Editing a minibinder against a Malassezia Roadblock/LAMTOR2 protein

The starting design is a 72-residue helical minibinder that rests its first and third helices against a Roadblock/LAMTOR2 domain-containing protein from Malassezia. All structures and binding effects here are computational predictions, with no experimental measurements behind them.

Target sequence: MASAVPRPGEAPDEAVQILAHLTQHRQVRGCVTLTTDGRVLWSGGAAFVAGEGEATDALERVVQFVRDMLDVVTRHVDEVEADDELSLLRVRTKKYELLVTPSQKYVLVVMQEPGSG

Starting binder sequence: GVSESEGVNVIIELYAFFRILKRENEEELSKEEMIKRGKKFAKEKFGFSDSEIEELSSNIKEGYRLFRALNQ

Structure prediction before any mutation:
Amino acid sequence: MASAVPRPGEAPDEAVQILAHLTQHRQVRGCVTLTTDGRVLWSGGAAFVAGEGEATDALERVVQFVRDMLDVVTRHVDEVEADDELSLLRVRTKKYELLVTPSQKYVLVVMQEPGSG
Amino acid sequence: GVSESEGVNVIIELYAFFRILKRENEEELSKEEMIKRGKKFAKEKFGFSDSEIEELSSNIKEGYRLFRALNQ
């Protein structure tokens, strides 16, 4: 069970446990949740969290990239078809893949190996 | 057969689908109904066979648990 440190005497937060489990998939390098204004709420996985729990340089770069992409995409998505909204943004590069799912309360970002599927 | 990359894609695609499904249905759907619709969505979107959907059952449920945890 890989997760943020639970409070003493309490069971781990279920959301944290589920997010930590997501990072245990082999192709997942890391996962981060953001507030709607782009601040990091939780991060996990080796790409984003170093062995002492410190944020990696990659985390900052990915978060800024995601913020910039969402800023552009969400302004224009309903110009293609009226009353539409972004459900999932997928970016696949030579070296990685990002899956970005904005919502009313959070943005979920998963960084994984670039796959054939 | 379903690759590991496809498995994670299913988790996240199902998470996104469940968010849209909840918003479009004012009444709360049961867990069983949500999973049923999730399997149908996955089969249609990815072209999976019934056997592949059975193989992906845990990934679909993981997407559902992620949806519940982040949308409560």
């Amino acid at each position: 069970m890989a997760s943020a440190v639970p409070r003493p005497g309490e069971a781990p937060d279920e959301a944290v446990q589920i997010l930590a489990h997501l990072t245990q998939h082999r192709q997942v390098r890391g996962c981060v949740t953001l507030t709607t204004d782009g601040r990091v709420l939780w991060s996990g996985g080796a790409a984003f969290v170093a062995g002492e729990g410190e944020a990696t340089d990659a985390l900052e770069r990915v978060v800024q990239f995601v913020r910039d992409m969402l800023d552009v995409v969400t302004r224009h998505v309903d110009e293609v078809e009226a009353d539409d909204e972004l459900s999932l943004l997928r970016v696949r590069t030579k070296k990685y893949e990002l899956l970005v799912t904005p919502s009313q309360k959070y943005v979920l970002v998963v960084m994984q190996e670039p796959g054939s599927g | 057969g379903v690759s590991e990359s496809e498995g994670v894609n299913v988790i996240i695609e199902l998470y996104a689908f469940f968010r849209i499904l909840k918003r479009e249905n004012e009444e709360e759907l049961s867990k069983e109904e949500m999973i049923k619709r999730g399997k149908k969505f996955a089969k249609e979107k990815f072209g999976f066979s019934d056997s592949e959907i059975e193989e992906l059952s845990s990934n679909i449920k993981e997407g559902y648990r992620l949806f519940r945890a982040l949308n409560q």

On the binder's first helix, V8, I11, I12 and Y15 cover a largely hydrophobic target surface that includes L22, L99, L108 and V110. Binder E4, E13 and R23 form salt bridges with target R26, R90 and E85, respectively. The third helix brings L66, A69 and L70 against the target helix bearing A15, I18 and L19.

Each trial edits the binder and is compared with the reference, the best design so far.

Is binding impaired by V8L together with E62Y? Yes, it is predicted to be impaired. On the first helix, L8 keeps valine's contacts with target H25, V28 and Q112. On the third, Y62 trades hydrogen bonds to target H21 and H25 for one to the I18 backbone, and lies against I18 and H21. The lost polar bonds may matter, but neither edit is tested alone.

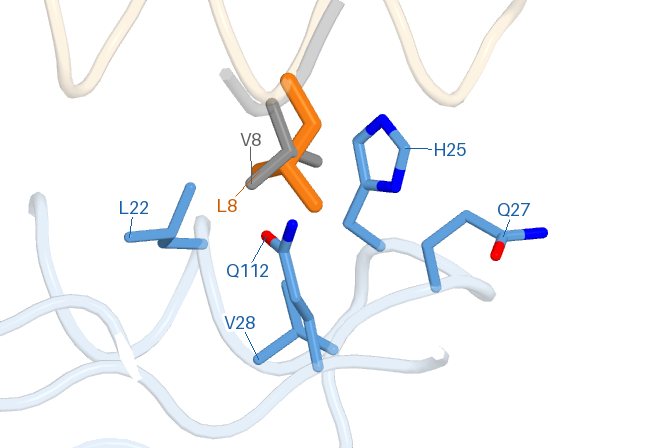
V8L near target H25, V28 and Q112, with the old side chain gray, the new one orange and target residues blue. Dashes in these pictures mark polar contacts in a single prediction; a bond that most other predictions lack is treated as absent in the text.

Does I11F with R23K disrupt the binder's association with the target? No, the prediction is that association is promoted. F11 keeps target L22 and exchanges H25 for I18, a plausible hydrophobic partner for its ring. Farther along the first helix, K23 preserves the salt bridge to target E85 and also nestles against it. The edits share the credit and both enter the reference.

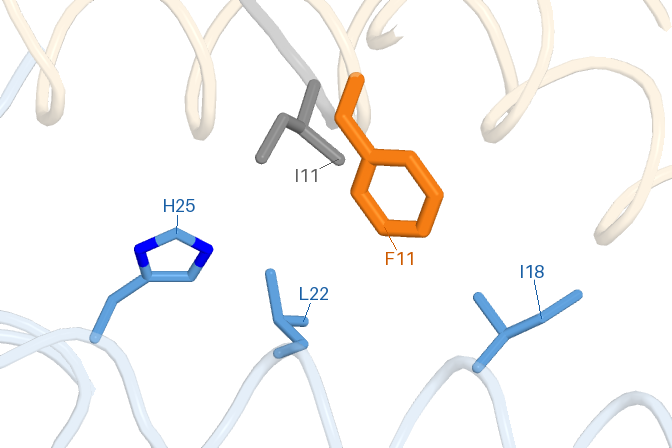
I11F beside target I18, L22 and H25.

Can you tell me whether binding gets worse or better with I12V? Worse, the prediction says. Binder I12 touches L99 and V110 on the target's strands, whereas valine retains only L99. Being one carbon smaller, it probably underfills this hydrophobic patch.

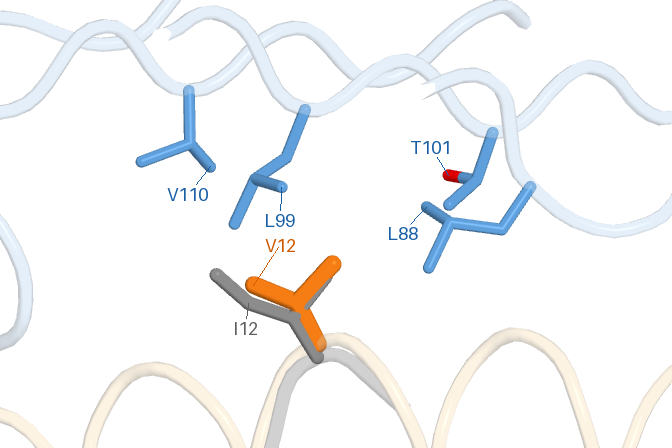
I12V with target L99 and V110.

Would L70I likely compromise the binder's hold on the target? Yes, a looser hold is expected. In the current reference, L70 ends the third helix against target A15 and Y106, and isoleucine touches the same residues. The contacts leave the loss unexplained, though branching close to the backbone may suit this helical position less well.

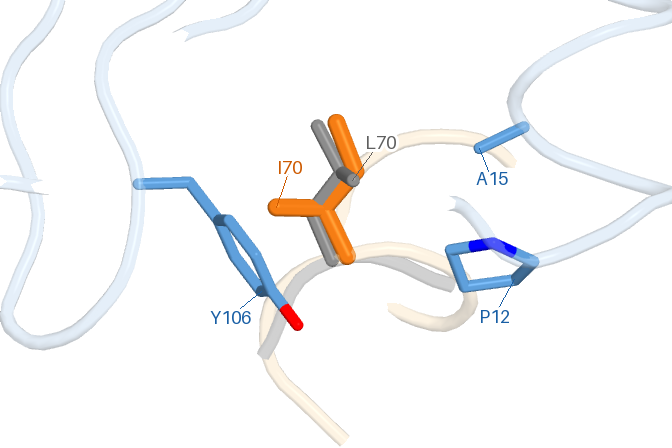
L70I beside target P12, A15 and Y106.

Is the E13D variant a stronger binder than the reference, or a weaker one? A much weaker one, as modelled. Binder E13 leans on target L88 and forms a salt bridge with R90, while the variant cannot be placed reliably on the target. Aspartate keeps the charge, so the inference is that glutamate's extra reach matters.

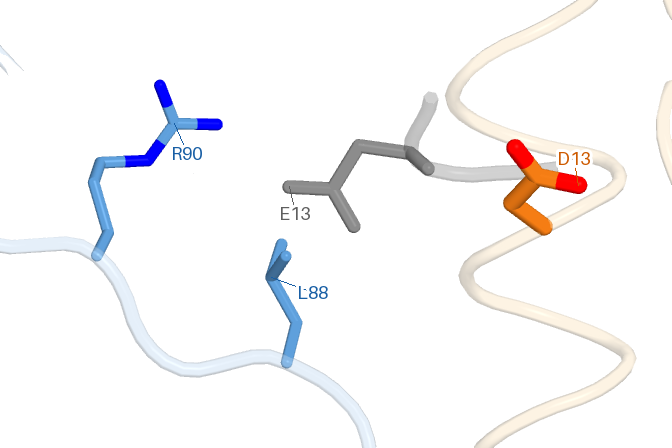
E13D overlaid on the earlier design's pose, near target L88 and R90.

How would you rate L70K for affinity: positive, negative or null? Strongly negative, by prediction. Lysine still meets target A15 and Y106, as leucine does. It probably pays a price for bringing a charge into nonpolar surroundings.

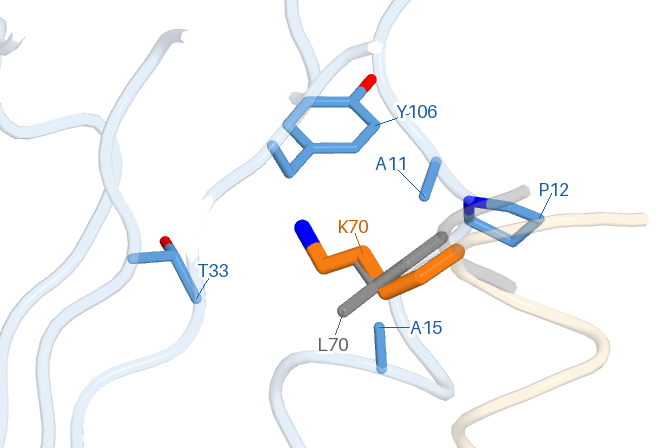
L70K near target A15, T33 and Y106.

Is binding impaired by L66Y? Yes, predicted binding is severely impaired. On the third helix, L66 sits against target A15, I18 and L19. Tyrosine keeps these, reaches L108 and hydrogen-bonds to T33, so the contacts alone do not explain the result. Its bulk and polar tip may fit poorly between the helices.

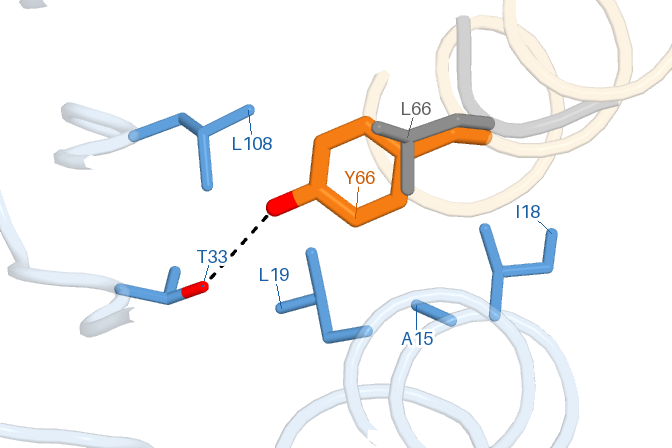
L66Y among target A15, I18, L19, T33 and L108.

Does E62P with L66K disrupt association? Yes, heavily: the prediction no longer finds a dependable bound arrangement. In the reference, binder E62 only grazes target I18, while L66 covers A15, I18 and L19. Proline could distort the third helix and lysine could bury a charge, but their effects cannot be separated.

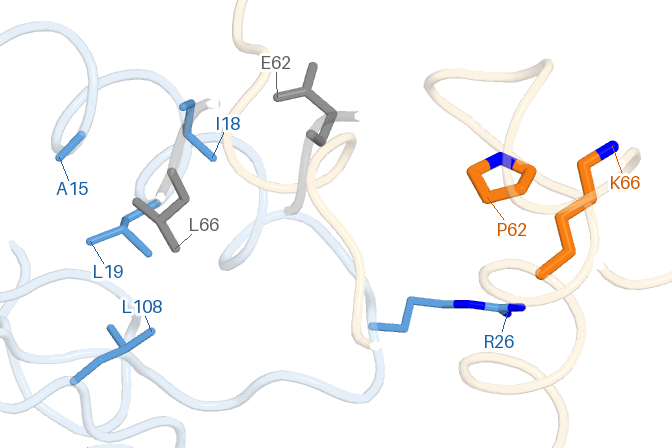
L66K and E62P overlaid on the earlier design's pose, with target A15, I18, L19 and R26.

Does binding get worse or better with A16P? The modelled binding gets worse. Binder A16 just brushes target S87, L88 and T101, and proline makes fuller contact with L88 and T101. However, proline lacks the backbone hydrogen that a helix needs, so strain in the first helix may outweigh that gain.

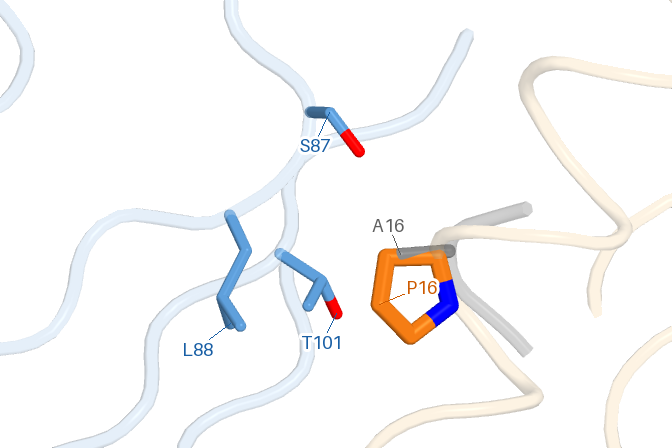
A16P facing target S87, L88 and T101.

Would S3E with V8Y likely compromise the hold? Yes, the computed hold is far weaker. Binder position 3, in a loop, makes no lasting target contact in either form. Y8 keeps valine's current partners, target L22 and H25, adds V28 and Q112, and hydrogen-bonds to Q112. Added contacts do not explain a loss; crowding is possible, but the tyrosine is not tested alone.

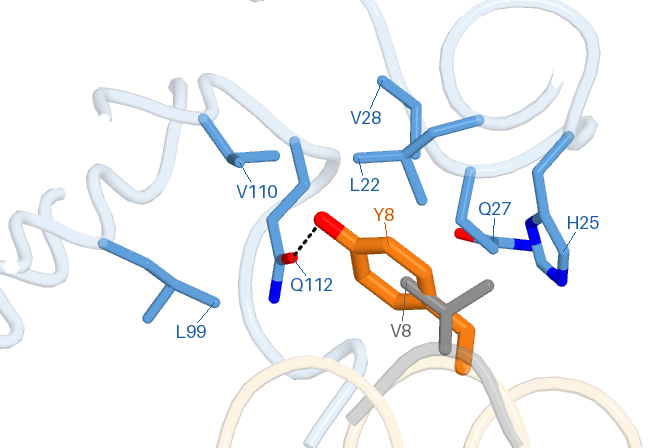
V8Y among target L22, H25, V28 and Q112.

Is the I12F variant stronger or weaker than the reference? It is predicted to be a weaker binder. Phenylalanine keeps isoleucine's contacts with target L99 and V110 and adds L108. Since the smaller valine also loses ground, this site seems to select for a particular size and shape.

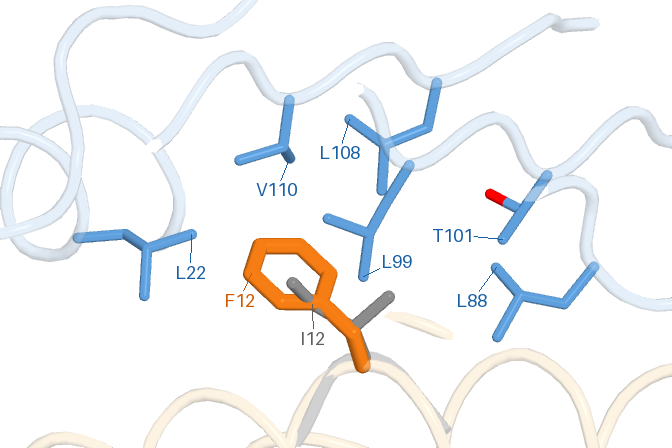
I12F with target L99, L108 and V110.

Is L70S positive, negative or null for affinity? Sharply negative, according to the prediction. Leucine rests on target A15 and Y106, but the serine variant has no trustworthy placement. A small polar side chain presumably cannot supply the hydrophobic cover this site needs.

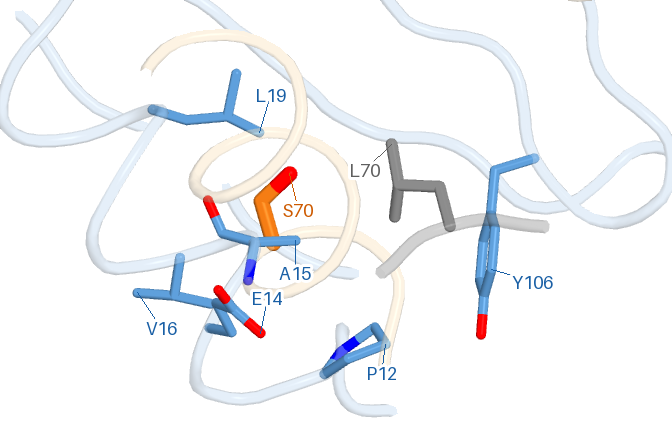
L70S overlaid on the earlier design's pose, near target A15, L19 and Y106.

Is binding impaired by N9M? Yes, computed binding is impaired. On the first helix, N9 hydrogen-bonds to target R90 and touches G117. Methionine lies against R90 and L99 instead, and this nonpolar contact apparently does not repay the lost hydrogen bond.

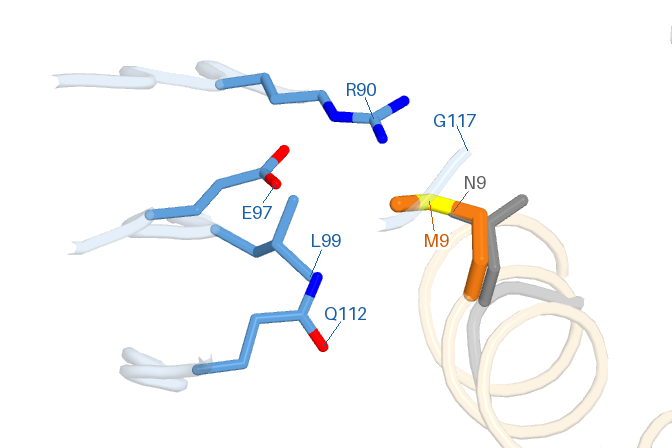
N9M near target R90, L99 and G117.

Does E4H disrupt association? Yes, association is disrupted in the model. Near the start of the first helix, E4 now touches and hydrogen-bonds to target H25. Histidine loses that pairing and keeps only the backbone hydrogen bond to target Q27. An acid may better suit this loop, which also carries R26.

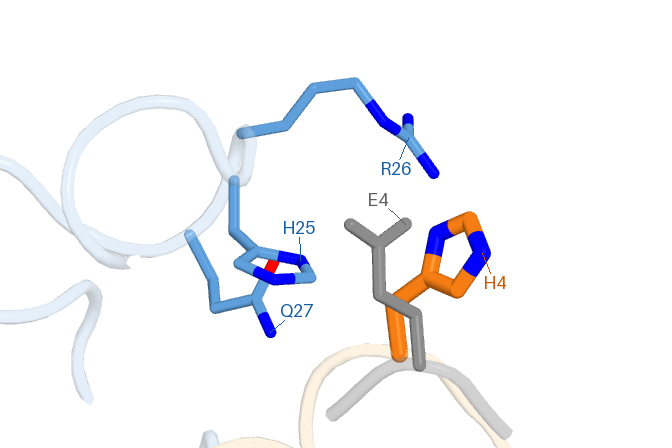
E4H beside target H25, R26 and Q27.

Does binding get worse or better with R19E? Better, the prediction says. In the reference, first-helix R19 forms a salt bridge with target E85, hydrogen-bonds to the L86 and P102 backbones, and touches P102 and S103. Glutamate keeps only S103, while binder A69 gains contact with target E14. These contacts do not readily explain the improvement. R19E joins the reference.

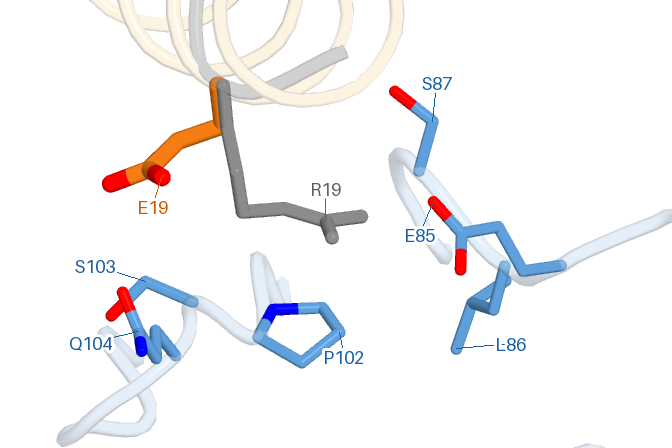
R19E with target E85, L86, P102 and S103.

Would K61E likely compromise the hold? Unlikely; the predicted hold stays about the same. Neither side chain at this third-helix position makes sustained contact with the target, which probably explains why reversing the charge matters so little. The reference keeps K61.

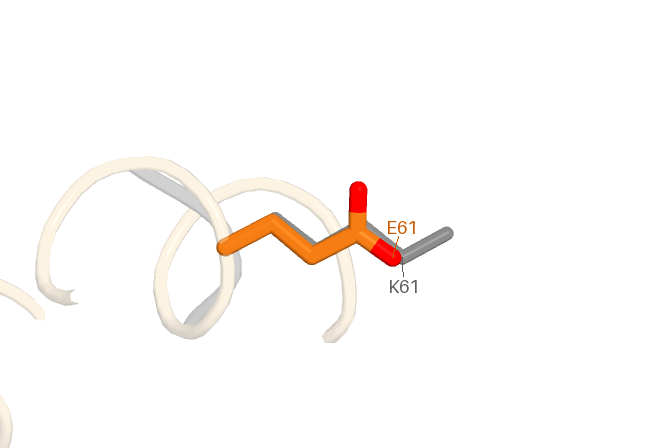
K61E, with no target residue close enough to draw.

Is the L70F variant stronger or weaker than the reference? It is a stronger binder, as modelled. Phenylalanine keeps leucine's contacts with target A15 and Y106 and extends to P12 and T33. Alongside the isoleucine, lysine and serine results, this suggests a roomy hydrophobic site that a flat ring fills well. L70F is carried forward.

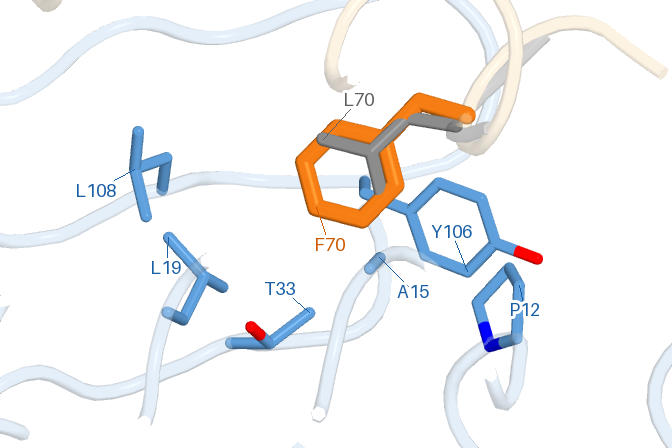
L70F among target P12, A15, T33 and Y106.

How would you rate E19P for affinity? The predicted effect is strongly negative. Proline loses glutamate's contact with target S103. Nearby, binder I20 leaves target S87, K22 loses its hydrogen bond to Q104, and K23 its salt bridge to E85. Losses along this whole stretch suggest a distorted first helix.

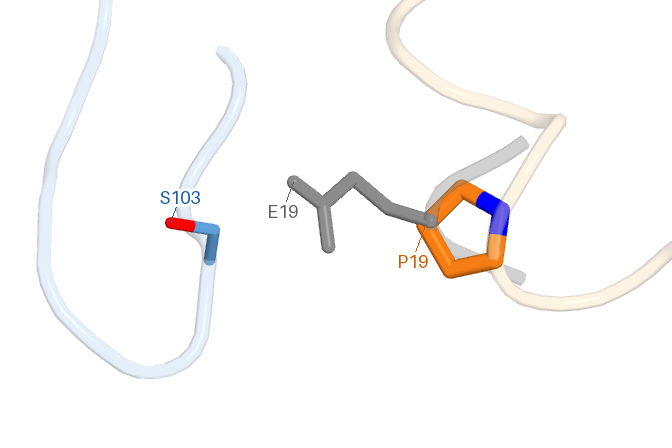
E19P near target S103.

The best design overall carries I11F, R19E, R23K and L70F. It is predicted to bind far better than the starting design, and its interface is modelled with confidence.

Final binder sequence: GVSESEGVNVFIELYAFFEILKKENEEELSKEEMIKRGKKFAKEKFGFSDSEIEELSSNIKEGYRLFRAFNQ

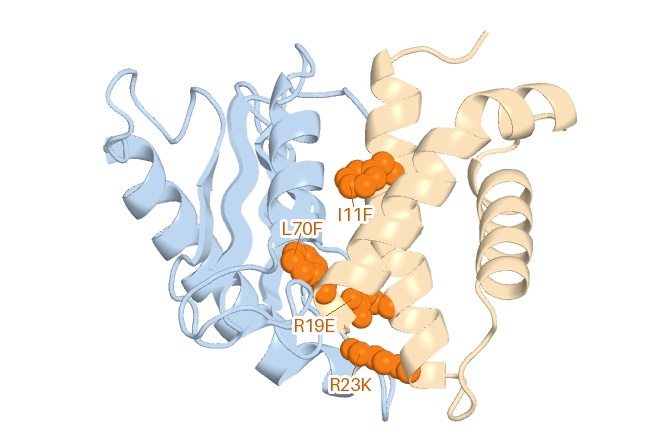
The final complex, with the target pale blue, the binder pale orange and side chains that differ from the start as orange spheres.

For this target, the predictions favor a closely fitted hydrophobic core. That means isoleucine at binder position 12 against target L99 and V110, leucine at 66 against A15, I18 and L19, and phenylalanine at 70 between P12, A15, T33 and Y106. Binder F11 on target I18 and L22 also appears suitable, though it is tested only with K23. Binder Y15 covers target T101 and L108 but is never varied.

Around that core, the predictions favor polar side chains with the right reach: binder E4 for target H25, N9 and especially E13 for target R90, and K23 for target E85. At binder position 19, glutamate is preferred to arginine for reasons that remain unclear.

They disfavor proline within the first helix, lysine or serine at binder position 70, and aromatic rings at 12 or 66. Larger residues at 8 also lose ground, though only in paired edits. Extra contacts alone are a poor guide to predicted binding on this surface.